The target is a bacterial uroporphyrinogen decarboxylase (URO-D) domain-containing protein.

Target sequence: MASELAVKGITDRPVLAGCIGPFSLAGRLFGISEIMLELLSAPETIHRLLEKCTDFLLTYIDAFKKKSVHGIIMAEPAAGMLSPQMCQEFSSTYIKTITDNVQDADFFIILHNCGNTNPLLACIQEAGATGIHLGNKCDIVAALNFLDKDRLVLGNLDPAGLFLMGSGEDVMQATTELLEKTSPYQNFIISSGCDIPPGTPQDNLKAFFTAVSEYNKAAHP

Starting nanobody, numbered sequentially along the chain: QVQLQESGGGLVQPGGSLRLSCAASGSIKKTLHSGWYRQAPGKQREQVATILDDGRSAYADSVKGRFTISRDNAKNTVYLQMNSLKPEDTAVYYCNAFVEDDGDDGEWSWGQGTQVTVSS

The two are predicted to dock like this:
């Protein structure tokens, strides 16, 4: 069965490093608002920048691979602003260059996209990452039905509305409900949909892990 | 945190005009850029126009010369003036915005869409 992310101190767990994706890196270098304008007015300029960003990221990720980390969580937040065609053209194509070159039996990429990425699922899958981490506004069951079964799908509890603002009981119930809804799928790993906000009550984090632990005991006596 | 609401869609004859509005609400320090997108039946969503906080704008080739994006910073509202409308412009129109926030690298949001139908 799929393992729970960040549950229990098991020493044989994957060790992952983090980076941003090529479009988000290009956005930080060019200007996140300016890149959106340039995509319409002079897209070849952005392709040249993306090629350089991709080359840098290949070198960066290779350095972690040589340090025996098991993979990378790649966050591509700027892709959430793109149409599906632009996501494919300016994000997924370049991520695929990375995934094709670095992934193997011992090293994988989890691609993280925040927000409502339901219209982008096809291009996200085409990026070729072994794992797809989806935000809380995505319909996770619909995504599990759409995406290939050989992809890991991670998510997608609400980090602000549930973890920060909810009660421990709210977190326990939502976690259990999501696990039950996704129980038919062998490729699901429960997680928050995005980073947990600072100031999230510790009891809410404990409630999440308790719910996962109790669910796993019931499913795997 | 930032919520967007589109309005101004409707039915119009070819050659007609519509003005779409996208009003932003919630915790907004500064809107860095906004855009209009559209999704025609059976097609993928496509970018139509983008405007930056300093007023620079760009358009997809299919709408250049007919559509104008503009903004009213005092109202946190972005507009799309659509002139010389064609049946091919029939779509659900969505806005998005990227806003500066005190605690983040920025935040973007999408509206729920407004229908534009251009029909004889």
């Amino acid at each position: 069965m799929a393992s729970e992310l960040a549950v229990k101190g098991i020493t044989d767990r994957p060790v992952l490093a983090g980076c941003i994706g090529p479009f988000s890196l290009a956005g930080r270098l060019f200007g996140i608002s300016e890149i959106m304008l340039e995509l319409l007015s002079a897209p070849e300029t952005i392709h040249r920048l993306l090629e350089k960003c991709t080359d840098f990221l290949l070198t960066y990720i290779d350095a972690f691979k040589k340090k025996s980390v098991h993979g990378i969580i790649m966050a591509e937040p700027a892709a959430g602003m793109l149409s599906p065609q632009m996501c494919q053209e300016f994000s997924s194509t370049y991520i695929k260059t990375i995934t094709d070159n670095v992934q193997d039996a011992d090293f994988f990429i989890i691609l993280h996209n925040c927000g409502n990425t339901n219209p982008l699922l096809a291009c996200i899958q085409e990026a070729g990452a072994t794992g797809i981490h989806l935000g809380n506004k995505c319909d996770i069951v619909a995504a599990l039905n759409f995406l290939d079964k050989d992809r890991l799908v991670l998510g997608n509890l609400d980090p602000a509305g549930l973890f920060l603002m909810g009660s421990g009981e709210d977190v326990m119930q939502a976690t259990t409900e999501l696990l039950e809804k996704t129980s038919p799928y062998q490729n699901f790993i429960i997680s928050s949909g995005c980073d947990i906000p600072p100031g999230t009550p510790q009891d809410n984090l404990k409630a999440f892990f308790t719910a996962v632990s109790e669910y796993n005991k019931a499913a795997h006596p | 945190q930032v919520q967007l609401q589109e309005s101004g869609g409707g039915l119009v004859q070819p050659g007609g005009s519509l003005r779409l509005s996208c009003a932003a609400s919630g915790s907004i320090k500064k809107t860095l850029h906004s855009g209009w997108y559209r999704q025609a039946p059976g097609k993928q969503r496509e970018q139509v126009a983008t405007i930056l906080d300093d007023g620079r704008s760009a358009y997809a080739d299919s709408v250049k010369g007919r559509f104008t994006i503009s903004r009213d910073n005092a109202k946190n509202t972005v507009y799309l003036q659509m002139n010389s409308l064609k049946p091919e412009d029939t779509a659900v129109y969505y806005c998005n915005a990227f806003v500066e926030d005190d605690g983040d690298d920025g935040e973007w949001s999408w509206g729920q869409g407004t229908q534009v139908t251009v029909s004889s």

All structures and binding outcomes here are computer predictions, not measurements.

The first trial changed Phe98 to Leu and Trp108 to Phe, both in the binder's CDR3, and was predicted to be advantageous. Leu98 kept the packing on target Ile32 but gave up Met81, while Phe108 added Ile32 and Ala78 to the tryptophan's contact with Met81. Binder Gln47 and Asn96 gained hydrogen bonds to the backbones of target Met36 and Met81, respectively. The smaller pair may have let the binder sit closer. Both mutations entered the baseline.

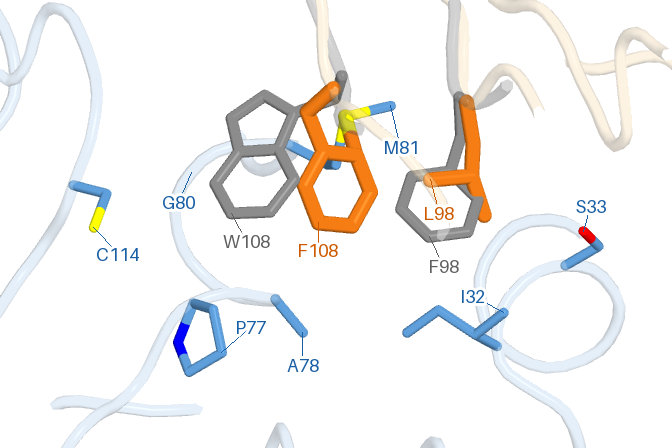
Phe98 to Leu and Trp108 to Phe near target Ile32, Ala78 and Met81, with old side chains gray, new ones orange and target residues blue. Only one of the repeated predictions is pictured each time, with dashes for its possible hydrogen bonds; the text follows the consensus of the predictions, so the two can differ.

The second trial combined His33 to Gln in CDR1 with Thr50 to Leu in CDR2, and the calculation disfavored it. The histidine had hydrogen-bonded to target Ser33 and packed on Ser33, Met36 and Met81, whereas glutamine retained only Met36. Leu50 extended the threonine's Met36 contact to target Leu37 and Leu40, but binder Ala58 lost Leu37, and Gln47 lost its hydrogen bond. The added hydrophobic packing apparently did not offset these losses.

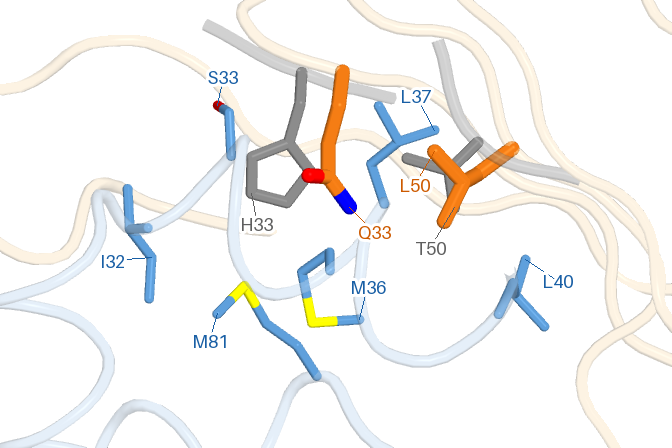
His33 to Gln and Thr50 to Leu beside target Ser33, Met36, Leu37 and Leu40.

Changing Leu32 to Gln in CDR1 and Ala58 to Tyr in CDR2 brought a large predicted loss, and the model could not place the binder reliably. Leu32 had only grazed target Ser33, but Ala58 had rested against target Leu37 and Leu40. A ring may not have fitted where that methyl group sat.

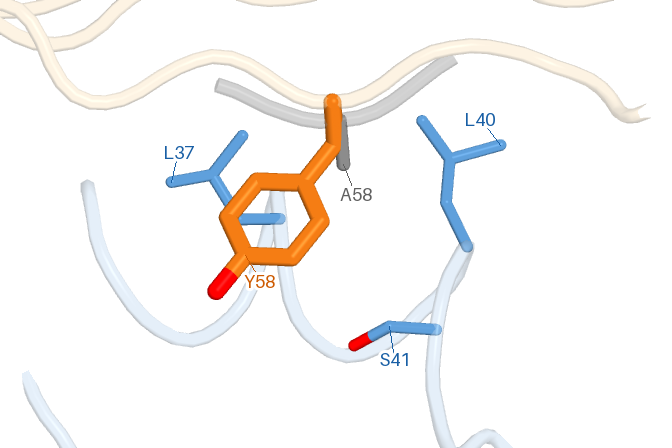
Ala58 to Tyr near target Leu37, Leu40 and Ser41.

With Ser57 to Met and Ala58 to Phe, both in CDR2, the binder was far less likely to bind, by the model. Again no dependable pose emerged. Ser57 had made only marginal contact with target Leu37, so suspicion fell on the second aromatic residue tried at binder position 58, although neither had been tested alone.

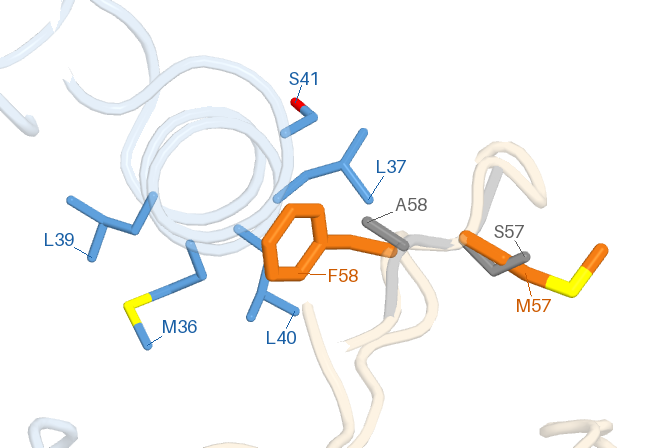
Ser57 to Met and Ala58 to Phe, laid onto the baseline pose near target Leu37 and Leu40.

The next trial paired Thr50 to Gln with Leu52 to Tyr in CDR2 and was predicted to be very damaging. Gln50 reached target Leu40 as well as Met36, while Tyr52 kept the leucine's contacts with target Ser33 and Leu37 but lost Glu34. Binder Leu32 gained a backbone hydrogen bond to Ser33 and His33 traded Met81 for Leu37, but Gln47 lost its hydrogen bond and its packing on Leu40. The larger side chains may have unsettled the fit along this helical surface.

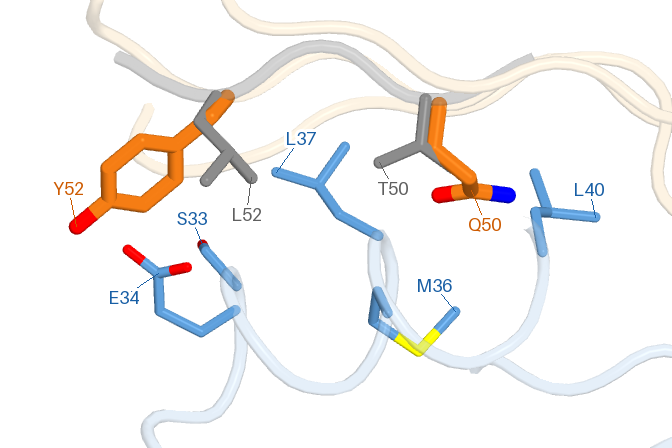
Thr50 to Gln and Leu52 to Tyr beside target Ser33, Glu34, Met36, Leu37 and Leu40.

Arg56 to Gly in CDR2, together with Phe108 to Tyr, gave a predicted loss. Glycine removed the salt bridge to target Glu34 and scarcely reached Leu37. Tyr108 kept only target Met81, and binder Asn96 and Trp110 lost their hydrogen bonds to the backbones of Met81 and Gly80. With contacts lost in both regions, the cost could not be assigned to one mutation.

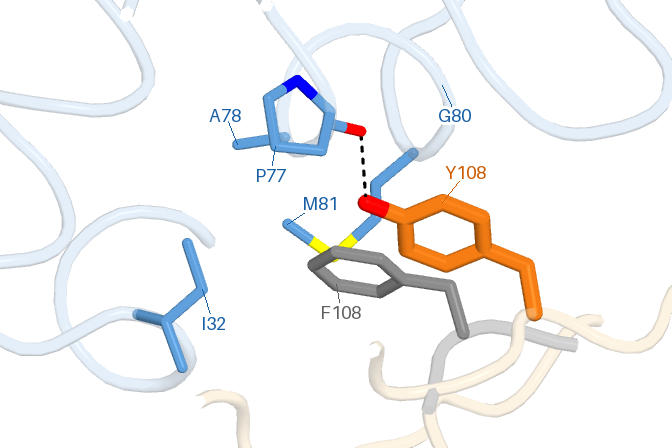
Phe108 to Tyr near target Ile32, Ala78, Gly80 and Met81.

The calculation disfavored Leu32 to Phe combined with Phe108 to Trp. Phe32 found no consistent partner on the target. The restored tryptophan lay against target Met36, Gly80 and Met81, leaving Ile32 and Ala78, while binder His33 and Gln47 lost their hydrogen bonds. The added bulk may have shifted the binder away from those polar contacts.

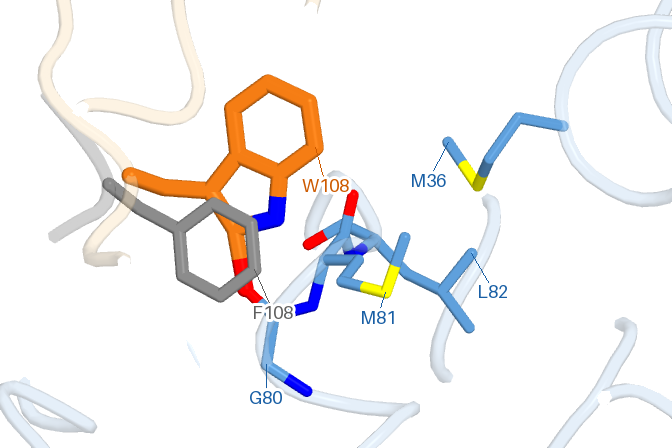
Phe108 to Trp near target Met36, Gly80 and Met81, with the old binder laid onto the new pose.

Thr50 to Asp with Phe108 to Ile was predicted to be tolerated, with essentially no change. Asp50 only skimmed target Met36, Leu37 and Leu40, and Ile108 exchanged Ile32 and Ala78 for Gly80 while keeping Met81. Binder His33 lost its hydrogen bond, but Arg45, Leu98 and Asp105 gained packing on target Ser83, Met81 and Pro77, respectively, which may have compensated. Neither mutation was kept.

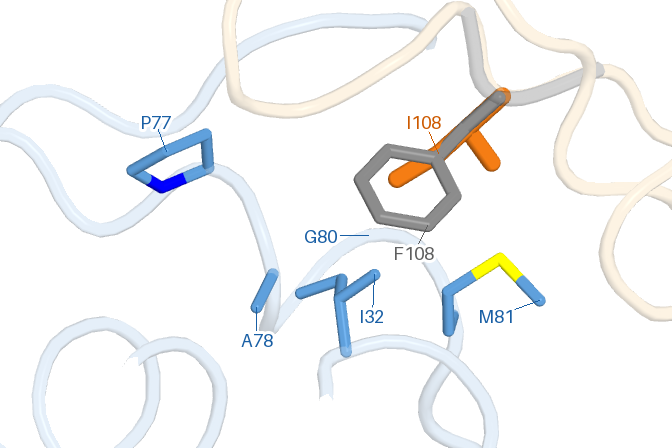
Phe108 to Ile near target Ile32, Ala78, Gly80 and Met81.

Arg56 to Gln, alongside Phe108 to Tyr, left the binder less likely to bind, by the model. This time Tyr108 packed on target Gly80 and Met81 and hydrogen-bonded to the backbone of Cys114 in a target loop. The neutral Gln56, however, could not replace the salt bridge to Glu34 and only brushed Leu37. No other contacts were lost elsewhere, so the missing charge was the likelier cause.

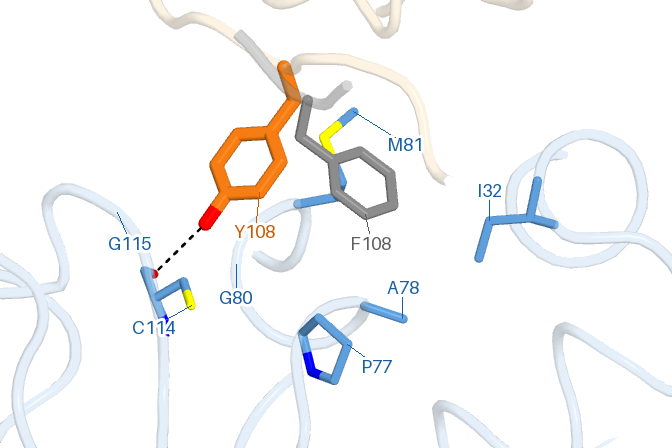
Phe108 to Tyr near target Gly80, Met81 and Cys114.

Leu32 to Arg and Phe108 to Met together produced neither a predicted gain nor a loss. Arg32 stayed at the margin, near target Ile32 and Ser33, and Met108 retained only Met81. Binder His33 lost its Met81 contact, and Asn96 and Trp110 lost their hydrogen bonds. The contacts did not explain why this thinner interface fared as well, and the baseline stayed.

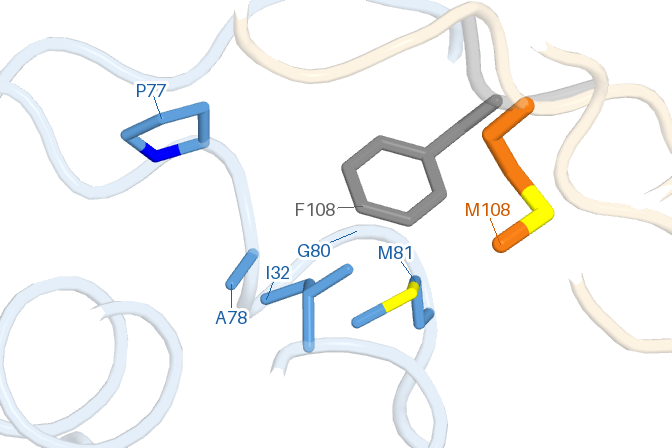
Phe108 to Met near target Ile32, Ala78 and Met81.

Leu52 to Phe with Arg56 to His was strongly disfavored by the calculation, which settled on no reliable pose. The pair replaced the leucine lying on target Ser33, Glu34 and Leu37 and the arginine paired with Glu34. Histidine is shorter than arginine and mostly neutral, and Phe52, like Tyr52, may have been too bulky for this site.

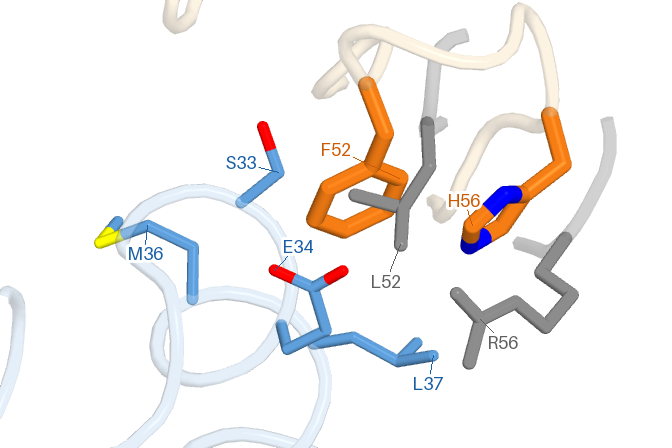
Leu52 to Phe and Arg56 to His near target Ser33, Glu34 and Leu37.

A further CDR2 trial, Arg56 to Ile with Tyr59 to Ser, was predicted to be damaging. Ile56 packed on target Leu37 in place of the Glu34 salt bridge, and Ser59, like the tyrosine, hardly met target Leu40. Binder Leu98 gained Met81, while Asn96 lost its hydrogen bond. Hydrophobic contact seemed a poor substitute for the charge pair.

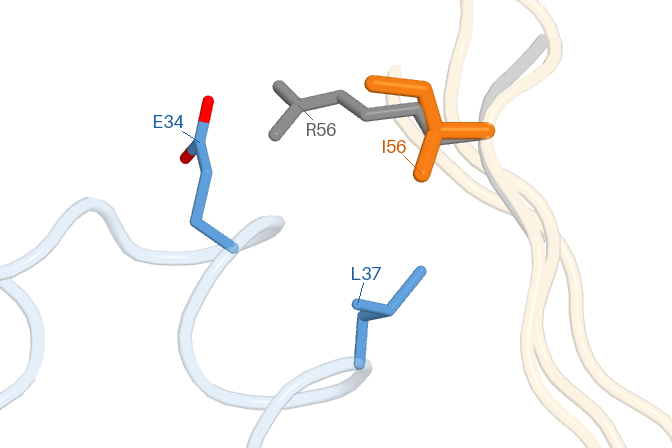
Arg56 to Ile beside target Glu34 and Leu37.

Changing Leu32 to Ile and Tyr59 to Arg resulted in a predicted loss. Both positions remained peripheral, near target Ser33 and Leu40, respectively. Elsewhere, binder His33 lost its packing on target Met81, and Gln47 and Asn96 lost their hydrogen bonds. Any effect was probably indirect, since the mutated residues' own contacts did not account for it.

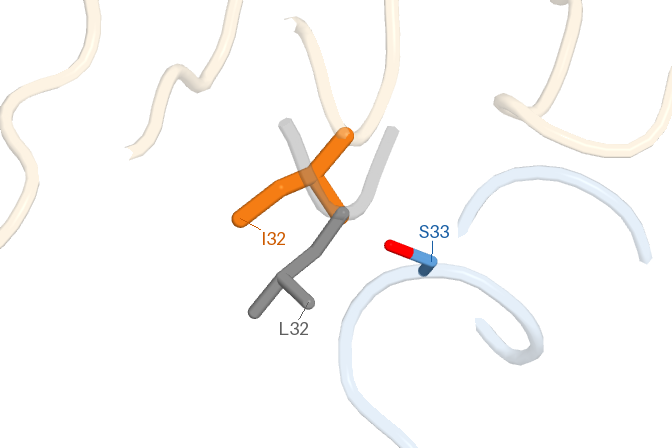
Leu32 to Ile near target Ser33.

With Leu52 to Ser and Phe108 to Tyr, the binder was more likely to bind, by the model. Ser52 gave up the leucine's packing and only grazed target Ser33 and Leu37. Binder Leu32 gained a backbone hydrogen bond to Ser33, His33 reached Leu37 and Leu98 reached Met81, although Gln47's hydrogen bond and Thr50's packing on Met36 were lost. Tyr108 left target Ile32 and Ala78, packed on Gly80 and Met81, and again bonded to the Cys114 backbone, this time with Arg56 intact. The small serine may have eased the fit while the tyrosine hydroxyl anchored CDR3, but their shares could not be separated. Both mutations joined the baseline.

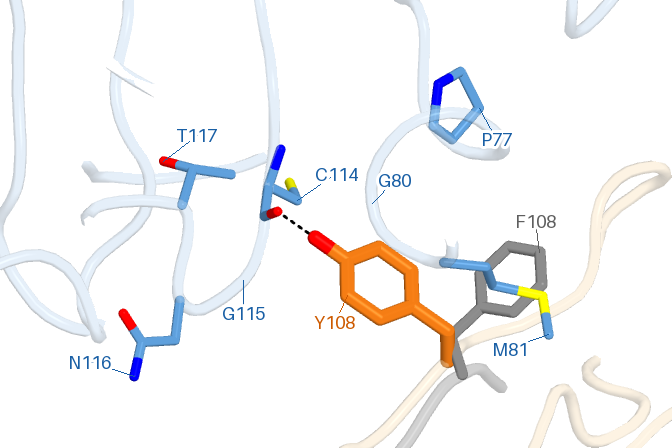
Phe108 to Tyr beside target Gly80, Met81, Cys114 and Gly115.

Thr50 to Ile and Tyr59 to Trp together caused a large predicted loss. Thr50 now rested on target Leu37 and Leu40, and isoleucine added Met36, while Trp59 remained at the edge of Leu40. Binder His33 lost target Leu37, and framework Tyr37 lost target Ser83. As with Leu50 and Gln50, wider packing came with losses elsewhere, suggesting crowding, though the contacts hardly explained so large a drop.

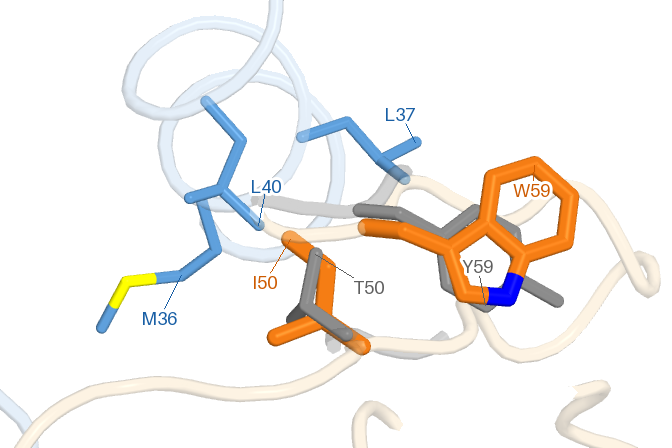
Thr50 to Ile and Tyr59 to Trp near target Met36, Leu37 and Leu40.

Leu32 to Val with Ser57 to Ile was disfavored by the calculation. Val32 kept the backbone hydrogen bond to target Ser33, and Ile57 was as marginal to target Leu37 as the serine had been. Binder His33 lost its packing on Leu37. The two beta-branched residues may have altered the loops' shapes, but the contacts offered little explanation.

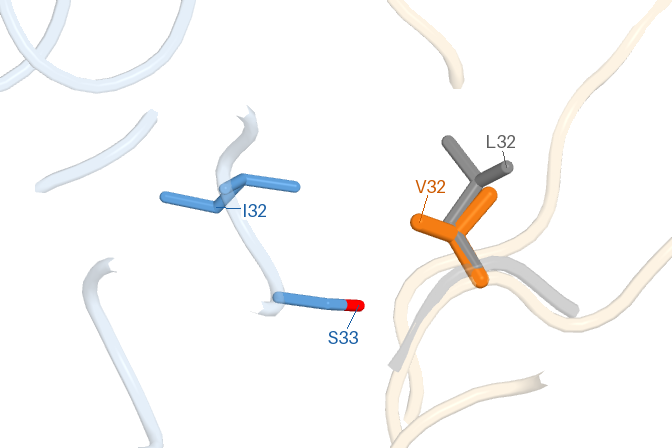
Leu32 to Val near target Ile32 and Ser33.

Asp53 to Ser in CDR2 and Asp105 to Ala in CDR3 were predicted to be tolerated, leaving the outcome about level. Position 53 lost only a glancing contact with target Ser33. Ala105 gave up a salt bridge to target Arg28 and packing on Pro77, yet binder Asp104, which also paired with Arg28 in the baseline, may have covered the loss. The mutations were not kept.

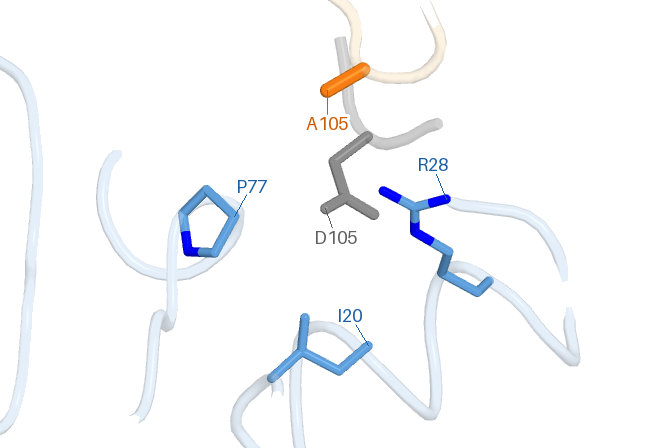
Asp105 to Ala near target Arg28 and Pro77.

The best design differed from the start by Leu52 to Ser, Phe98 to Leu and Trp108 to Tyr. It was far more likely to bind, by the model, and its interface was predicted with confidence.

Its sequence: QVQLQESGGGLVQPGGSLRLSCAASGSIKKTLHSGWYRQAPGKQREQVATISDDGRSAYADSVKGRFTISRDNAKNTVYLQMNSLKPEDTAVYYCNALVEDDGDDGEYSWGQGTQVTVSS

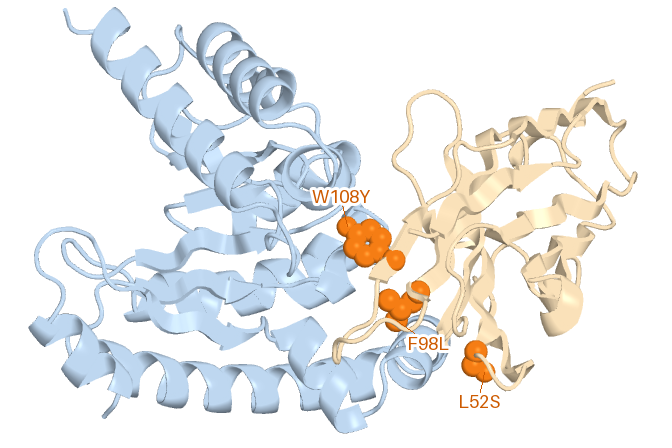
The final complex, with the target pale blue, the binder pale orange and side chains that differ from the start as orange spheres.

The predictions favored a binder that covered two neighboring target surfaces, although every trial paired mutations, so preferences at single positions remained inferences. Around target Gly80 and Met81, they favored moderate hydrophobic bulk with hydrogen bonds to the backbone. Binder Leu98 packed on target Ile32 and Met81, and Tyr108 both packed and reached Cys114, while Tyr37, Asn96 and Trp110 bonded to the backbone of Met81 or Gly80. Framework Gln44 and Gln47 extended the contact to target Pro84 and Met86.

Along the helical surface from target Ser33 to Leu40, the predictions favored His33 for its hydrogen bond and packing, Arg56 for a positive charge opposite Glu34, and small side chains at binder positions 50, 52 and 58. Acidic CDR3 residues met target Arg28, though Asp105 appeared dispensable, and no change at the peripheral positions 32, 57 or 59 came with a predicted gain. The changes to avoid, by the model, were aromatic rings at 52 or 58, larger side chains at 50, and loss of the arginine at 56.